# Changing a minibinder against a DUF4304 protein

The target is a DUF4304 domain-containing protein from Methanosarcinales.

Target sequence: MELIEKELKNVVEVLRKWDIFRIEYKRAFIRGDGLPMLYVKAKSDKYYVHIEGIIKEQELKCYIKLTEDNKNKHSHKDEIIGWDNLYEDRPHIHFNEDEKREYREDEISWDEIKETIIKIMREGE

Starting binder: MKTLTIEEVKERVEKLFKEYPNSKFSEELRLNYKGEVIDLTIGVDEDGAFVLKTPVVSKEAEEAVMEMMDELEEIYFELNQ

This is the structural model for those sequences.
């Protein structure tokens, strides 16, 4: 619990520094297989950012997605874009509408995610 | 500390939402789910965010607790609309 709570605070601080989203929901728990997990949901206008994190080998790995709804459910129908540093051997970006994946050699940074979110929100005005 | 069912936890937390509509709170609750005793920390923090912490649960309890939390989140946002 202590490490996942620390990482949850770190994720919250990232979102606070972005100064885009109001945080609506936070979870920190230990999954039934013993893996520590976090989840954060935050809102700005019609957009939601969802952050799912798992601690693997003492490092937080996250999957981040941007949606237009307020649902907590795992649904890819409403996903505009996802950044996955968590679920595959290689980090990747995927676009729900196209089912395309752009693979990366290195983890996708919080700064790149922020910049892409800002661009999408400006174009969706 | 009294051990509660899922429905009793939901009722307790819903009352807390109404009692502390614009302020933070943190409540330690003990859930009994099919014989598994689960210590929960549930609340609202200074950002107005709904918060859950739970140490370790079985897979079945995990699914039930997450469903409960989804329902409580929906109630929280309805009350703060």
């Amino acid at each position: 619990m202590e490490l996942i709570e620390k990482e949850l605070k770190n994720v919250v601080e990232v979102l606070r520094k972005w100064d885009i989203f109001r945080i609506e929901y936070k979870r920190a728990f230990i999954r039934g297989d013993g893996l520590p997990m976090l989840y954060v949901k935050a809102k700005s206008d019609k957009y939601y950012v969802h952050i799912e994190g798992i601690i693997k080998e003492q490092e937080l790995k996250c999957y981040i997605k941007l949606t237009e709804d307020n649902k907590n459910k795992h649904s890819h129908k409403d996903e505009i874009i996802g950044w996955d540093n968590l679920y595959e051997d290689r980090p990747h970006i995927h676009f729900n509408e196209d089912e395309k994946r752009e693979y990366r050699e290195d983890e996708i940074s919080w700064d790149e995610i922020k910049e892409t979110i800002i661009k999408i929100m400006r174009e969706g005005e | 500390m009294k051990t509660l069912t899922i429905e009793e936890v939901k009722e307790r937390v819903e009352k807390l939402f109404k009692e502390y509509p614009n302020s933070k709170f943190s409540e330690e609750l003990r859930l009994n789910y099919k014989g598994e005793v689960i210590d929960l920390t549930i609340g609202v923090d200074e950002d107005g965010a709904f918060v859950l912490k739970t140490p370790v649960v079985s897979k079945e309890a995990e699914e039930a607790v997450m469903e409960m939390m989804d329902e409580l989140e929906e109630i929280y946002f309805e009350l703060n609309q």

Every structure and binding outcome here is computed, not measured.

Step 1. The starting binder is the first parent, meaning the best design so far. Its second helix takes two changes, lysine 59 to asparagine and methionine 69 to tryptophan. Lys59 has no lasting target contact, and Met69 only grazes the target's Tyr25 and Arg27. I'd call the pair a predicted loser for binding. No reliable bound structure emerges. Tryptophan may be too bulky, but either change could be responsible.

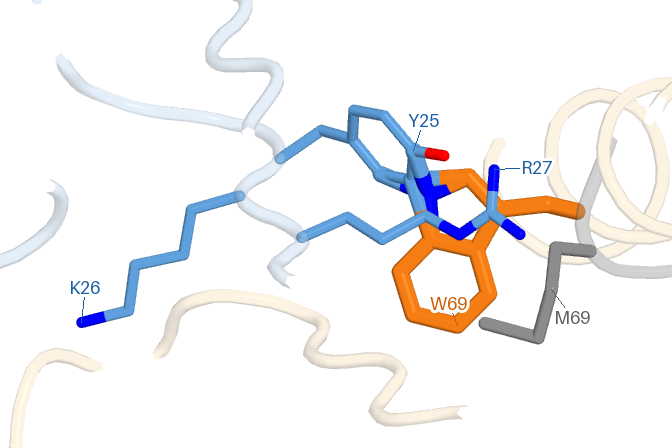
Methionine 69 to tryptophan near the target's Tyr25, Lys26 and Arg27, with the old side chain gray, the new one orange and the target blue. Here and below, any dashes link polar atoms that lie close in one sampled model; only those that persist from model to model count as bonds in the text.

Step 2. The change is phenylalanine 50 to methionine, in the binder's third strand. Phe50 makes backbone hydrogen bonds with the target's Glu24 and Lys26 and rests against its Tyr25. The change has little effect on predicted binding, so the parent stays. Methionine keeps all these contacts, suggesting that a hydrophobic side chain serves here without an aromatic ring.

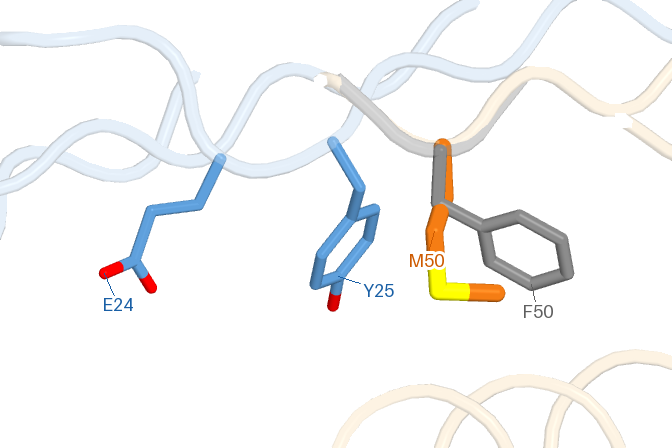
Phenylalanine 50 to methionine beside the target's Glu24 and Tyr25.

Step 3. Phenylalanine 50 to methionine now comes with glutamate 73 to aspartate. Glu73, in the binder's second helix, lies against the target's Tyr25 and forms a salt bridge with its Lys41. The model returns essentially unaltered binding, and neither change is kept. Asp73 holds the bridge but leaves Tyr25 and sits near the target's like-charged Glu24. A few contacts elsewhere also lapse. Retaining the charge may matter more than retaining the length.

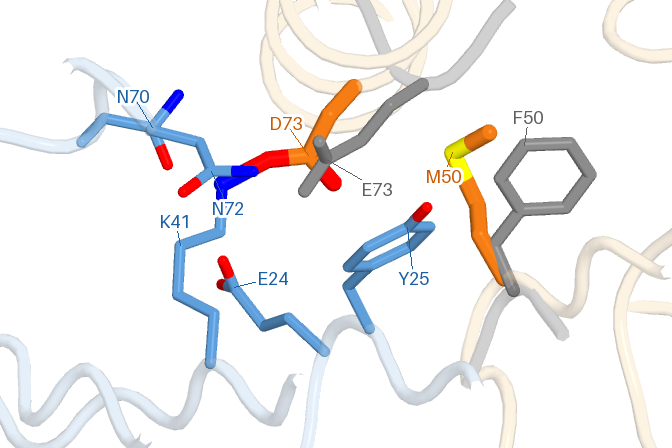
Phenylalanine 50 to methionine and glutamate 73 to aspartate, with the target's Glu24, Tyr25 and Lys41.

Step 4. The third strand takes glycine 48 to tyrosine and leucine 52 to lysine. Gly48 brushes the target's Glu24, while Leu52 pairs its backbone with the target's Lys26 and Ala28 and leans on Arg27. Following these changes, the complex shows impaired predicted binding. Its arrangement is uncertain. Lysine might repel Arg27, or tyrosine might not fit where glycine did.

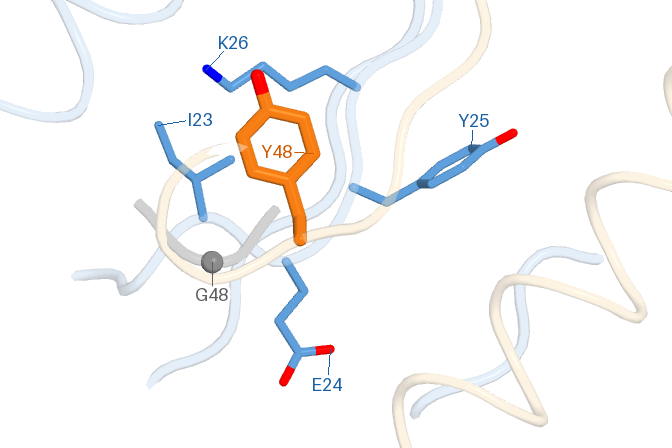
Glycine 48 to tyrosine, laid onto the parent's pose, near the target's Ile23 to Lys26.

Step 5. The change is leucine 52 to valine, at the strand position resting on the target's Arg27. I'd call it neutral for predicted binding, and the parent stands. Valine preserves the backbone bonds and touches the target's Tyr25 as well as Arg27. Its branched shape generally suits strands, but brings no clear gain in this parent.

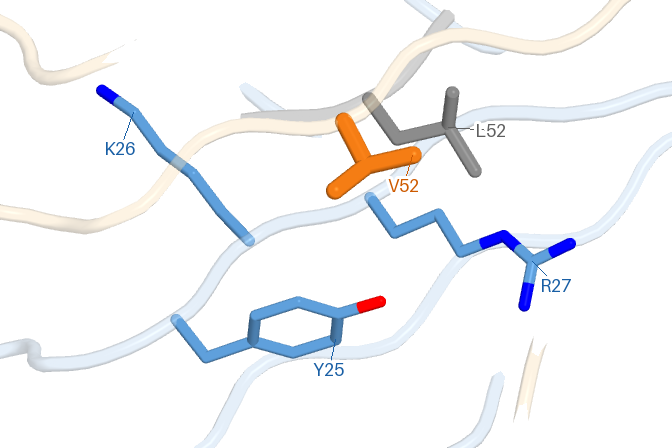
Leucine 52 to valine beside the target's Tyr25, Lys26 and Arg27.

Step 6. Phenylalanine 50 to aspartate comes with aspartate 70 to serine. Phe50 covers the target's Tyr25, whereas Asp70, in the second helix, has no consistent partner. Together they weaken predicted binding, and the model cannot place the binder with confidence. Burying a charge where methionine was tolerated is a plausible cause, though the serine may contribute.

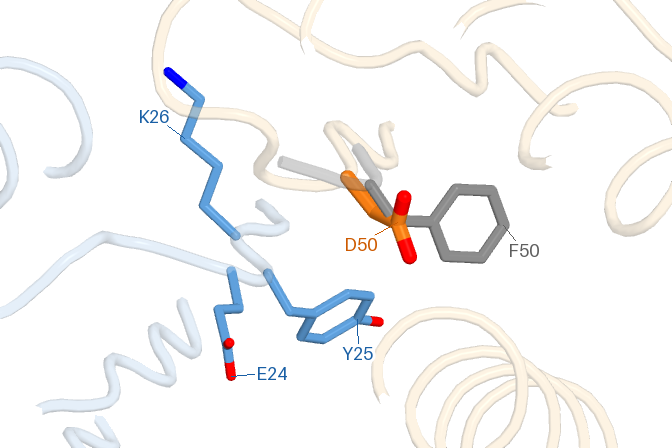
Phenylalanine 50 to aspartate near the target's Glu24, Tyr25 and Lys26.

Step 7. The change is glutamate 62 to lysine. Glu62 reaches from the second helix to the target's Phe29 and Arg31. The model reports impaired binding, with no dependable structure for the complex. A positive charge is probably unwelcome beside Arg31.

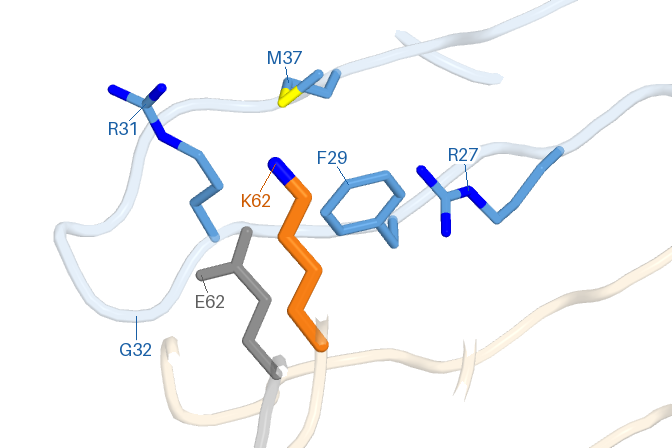
Glutamate 62 to lysine near the target's Arg27, Phe29 and Arg31.

Step 8. Glutamate 73 to arginine replaces the binder's salt-bridge partner for the target's Lys41. Following this change, the complex is predicted to bind less well. No convincing pose is found. Since aspartate was tolerated, the likely explanation is that attraction to Lys41 has become repulsion.

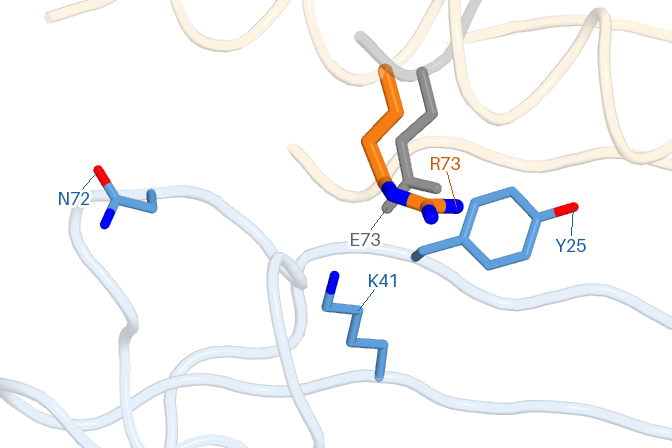
Glutamate 73 to arginine near the target's Tyr25, Lys41 and Asn72.

Step 9. The changes are threonine 54 to alanine and methionine 69 to phenylalanine. Thr54, in the third strand, only skims the target's Met1 and Ala28 to Ile30, and Met69 skims its Tyr25 and Arg27. I'd call the pair a predicted winner by a large margin, and both enter the new parent. Ala54 makes backbone hydrogen bonds with the target's Ala28 and Ile30 and touches Phe29, while Phe69 settles against Arg27. The binder's Val56 loses contact with Ile30. A smaller side chain may let the strands pair further, and an aromatic ring suits arginine's flat end, but this step cannot divide the credit.

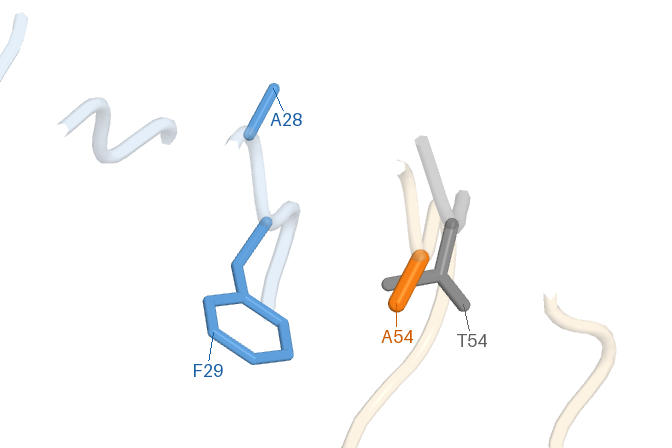
Threonine 54 to alanine beside the target's Ala28 and Phe29.

Step 10. Aspartate 45 to glutamine comes with glutamate 73 to glutamine. Asp45, in the second strand, forms a salt bridge with the target's Lys26, as Glu73 does with its Lys41. The pair sharply weakens predicted binding and leaves the pose unresolved. Neutral amides cannot form salt bridges, so losing one or both probably explains the result.

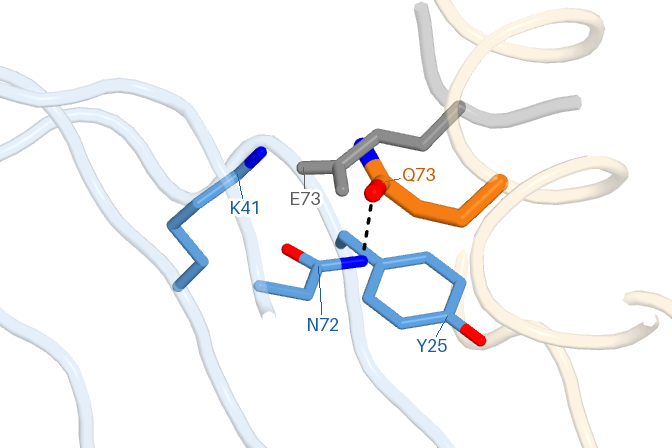
Glutamate 73 to glutamine near the target's Tyr25, Lys41 and Asn72.

Step 11. The change is alanine 54 to phenylalanine, where the binder's backbone pairs with the target's Ala28 and Ile30. The model gives greatly impaired binding and no trustworthy complex. The large ring probably holds the strands apart, consistent with a position that has little room.

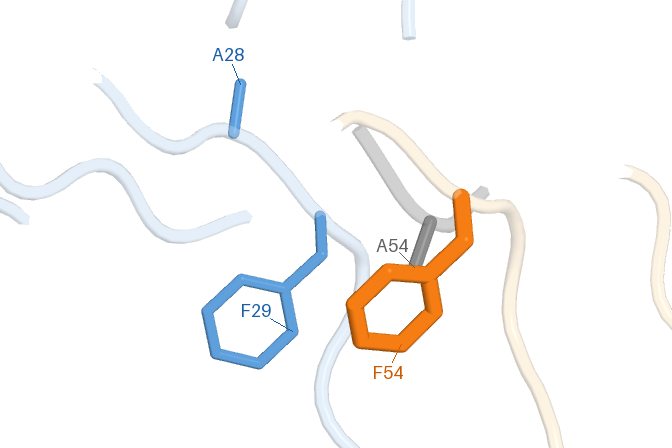
Alanine 54 to phenylalanine near the target's Ala28 and Phe29.

Step 12. The change is glutamate 62 to aspartate. In this parent, Glu62 rests on the target's Arg31 and forms a salt bridge with it. Following the change, the complex shows weaker predicted binding. Asp62 touches the target's Phe29 and Arg31 and hydrogen-bonds to the backbone of Gly32, but the bridge is gone. So is the one from the binder's Asp47 to the target's Lys26. Position 62 seems to need glutamate's reach as well as its charge.

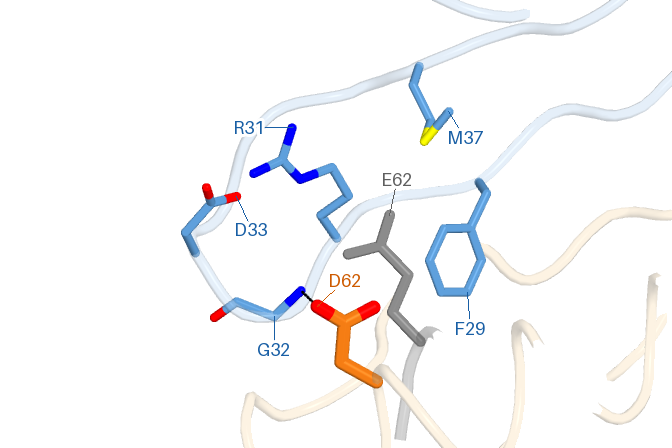
Glutamate 62 to aspartate beside the target's Phe29, Arg31 and Gly32.

Step 13. Phenylalanine 69 to leucine replaces the ring lying against the target's Arg27. I'd call this a loser for predicted binding. Like the original methionine, leucine makes only glancing contact with the target's Tyr25 and Arg27, and a new hydrogen bond from the binder's Glu73 to the target's Asn72 does not compensate. This isolates a contribution from Phe69, probably through its flat face.

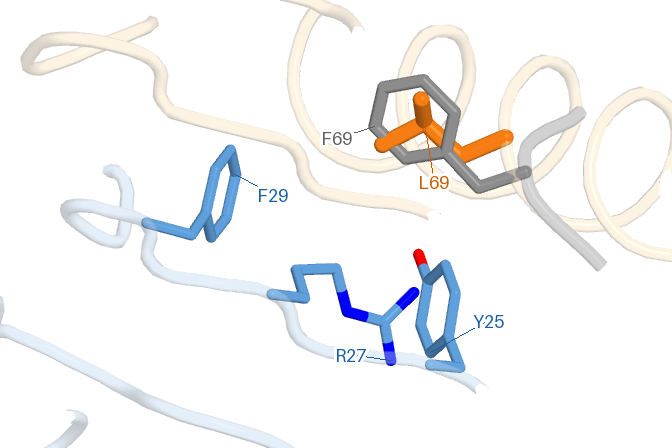
Phenylalanine 69 to leucine beside the target's Tyr25, Arg27 and Phe29.

Step 14. Leucine 52 to valine returns, now in the parent carrying Ala54 and Phe69. Leu52 still pairs with the target's strand and touches its Arg27. The change greatly improves predicted binding and is carried forward. Val52 contacts both Tyr25 and Arg27, and the binder's Asp70 now hydrogen-bonds to the target's Tyr25 and touches its Asn72. The binder's Asp47 and Ala49 lose their contacts with the target's Lys26. The smaller side chain may let the helix settle closer. Compare step 5: the value of a change depends on its neighbors.

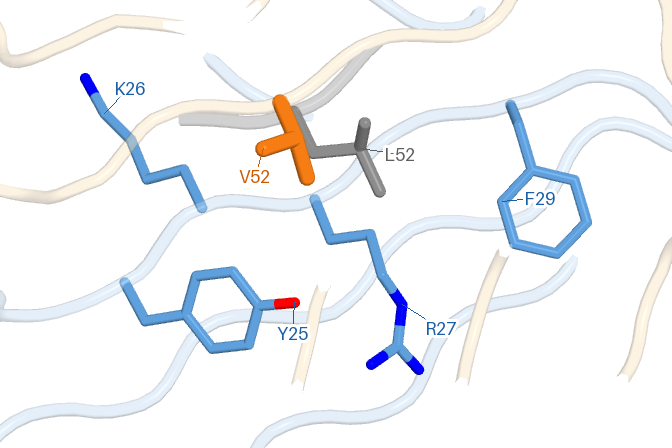
Leucine 52 to valine among the target's Tyr25, Lys26, Arg27 and Phe29.

Step 15. Valine 52 to leucine comes with asparagine 80 to leucine. Val52 touches the target's Tyr25 and Arg27, while Asn80, late in the second helix, has no stable contact. The model returns severely impaired binding. Leu52 loses Arg27, and Leu80 finds no partner. The binder regains its contacts with the target's Lys26, but loses packing on Met1 and a hydrogen bond from its own Asp70 to Tyr25. The reversal at 52 is the likelier cause, although Leu80 may add to it.

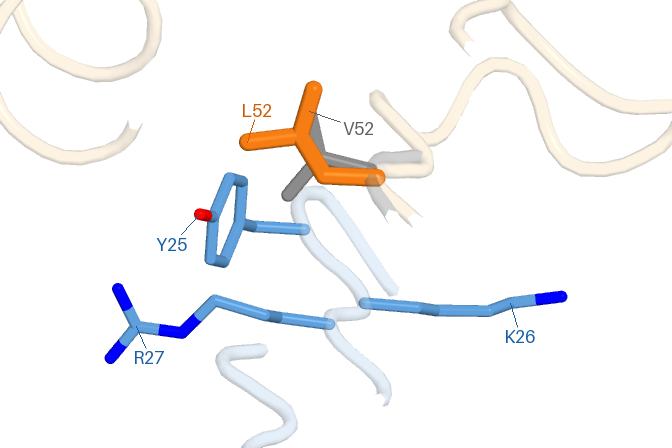
Valine 52 to leucine beside the target's Tyr25, Lys26 and Arg27.

Step 16. Valine 52 to leucine is now paired with valine 65 to alanine, at a helix position with no regular target contact. Following these changes, the complex shows reduced predicted binding. Leu52 again misses the target's Arg27, and the binder's Asp70 lets go of the target's Tyr25 and Asn72. Restored contacts with Lys26 and packing of the binder's Phe69 on the target's Phe29 do not make up the loss. Both reversals point toward valine at 52, though the contacts do not clearly explain why this one costs less.

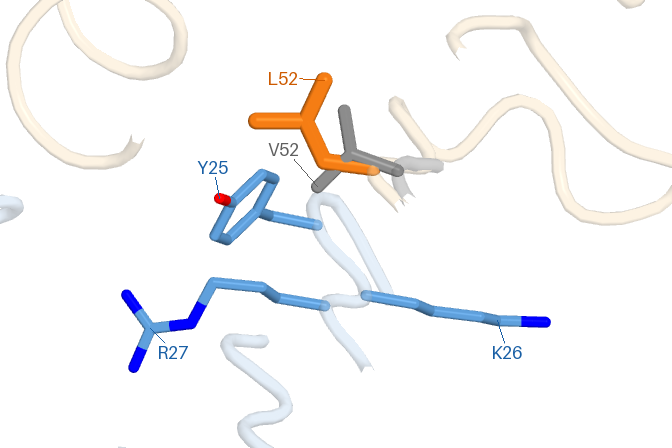
Valine 52 to leucine with the target's Tyr25, Lys26 and Arg27.

Step 17. The changes are alanine 49 to tyrosine and valine 57 to leucine. Ala49, in the third strand, nestles against the target's Ile23 and Glu24. Val57, in the following loop, touches the target's Phe29 and makes backbone bonds with Ile30 and Gly32. I'd call the pair a heavy predicted loser, with no credible bound structure. Either larger side chain could disturb its end of the strand pairing.

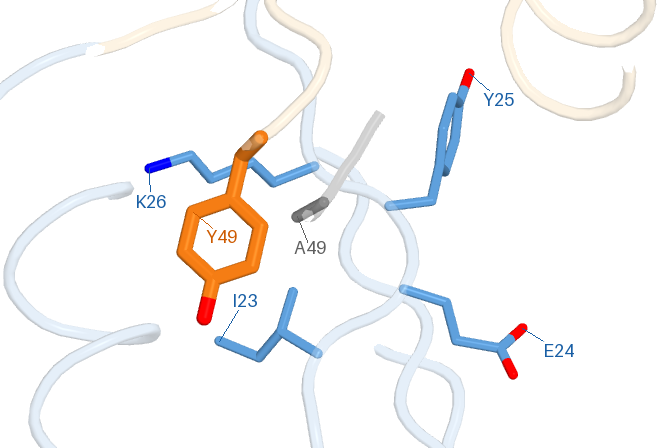
Alanine 49 to tyrosine near the target's Ile23 to Lys26.

Step 18. Alanine 49 to isoleucine comes with glutamate 62 to arginine. Ala49 touches the target's Ile23 and Glu24, while Glu62 lies on its Phe29, Arg31 and Met37 and forms a salt bridge with Arg31. Together they greatly weaken predicted binding. Ile49 trades Glu24 for Tyr25 and Lys26, Arg62 puts a positive charge beside Arg31, and the binder's Asp70 loses a hydrogen bond to Tyr25. Repulsion fits step 7, but isoleucine may share the blame.

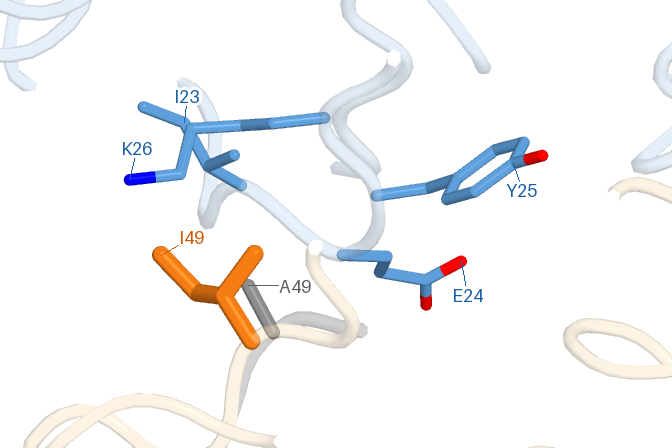
Alanine 49 to isoleucine beside the target's Ile23 to Lys26.

The best design is the parent made in step 14, carrying threonine 54 to alanine, methionine 69 to phenylalanine and leucine 52 to valine. It is predicted to bind far better than the start, with a confidently modelled interface.

Final binder: MKTLTIEEVKERVEKLFKEYPNSKFSEELRLNYKGEVIDLTIGVDEDGAFVVKAPVVSKEAEEAVMEMFDELEEIYFELNQ

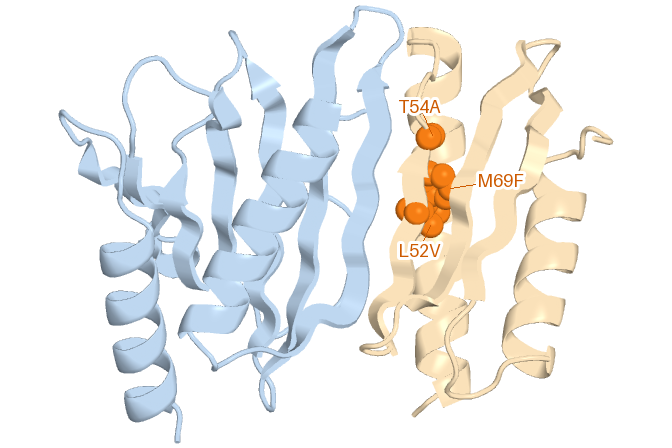
The whole final complex, with the target pale blue, the binder pale orange and the changed side chains as orange spheres.

The predictions favor a binder that pairs its backbone along the target from Glu24 to Gly32, using binder positions 50, 52, 54 and 57. That stretch does best with compact side chains, valine at 52 and alanine at 54, and accepts phenylalanine or methionine at 50 against the target's Tyr25. On the helix, they favor phenylalanine at 69 against the target's Arg27, with the binder's Asp70 reaching Tyr25 and Arg27.

They also favor acids facing the target's positive charges: a full-length glutamate at 62 for Arg31, glutamate or possibly aspartate at 73 for Lys41 and, less certainly, aspartate at 45 for Lys26. They disfavor positive charge at 62 or 73, a large ring at 54 and leucine at 69. Charge at 50 or 52, tryptophan at 69 and extra bulk at 48, 49 or 57 also look unfavorable, though each was tried only alongside another change.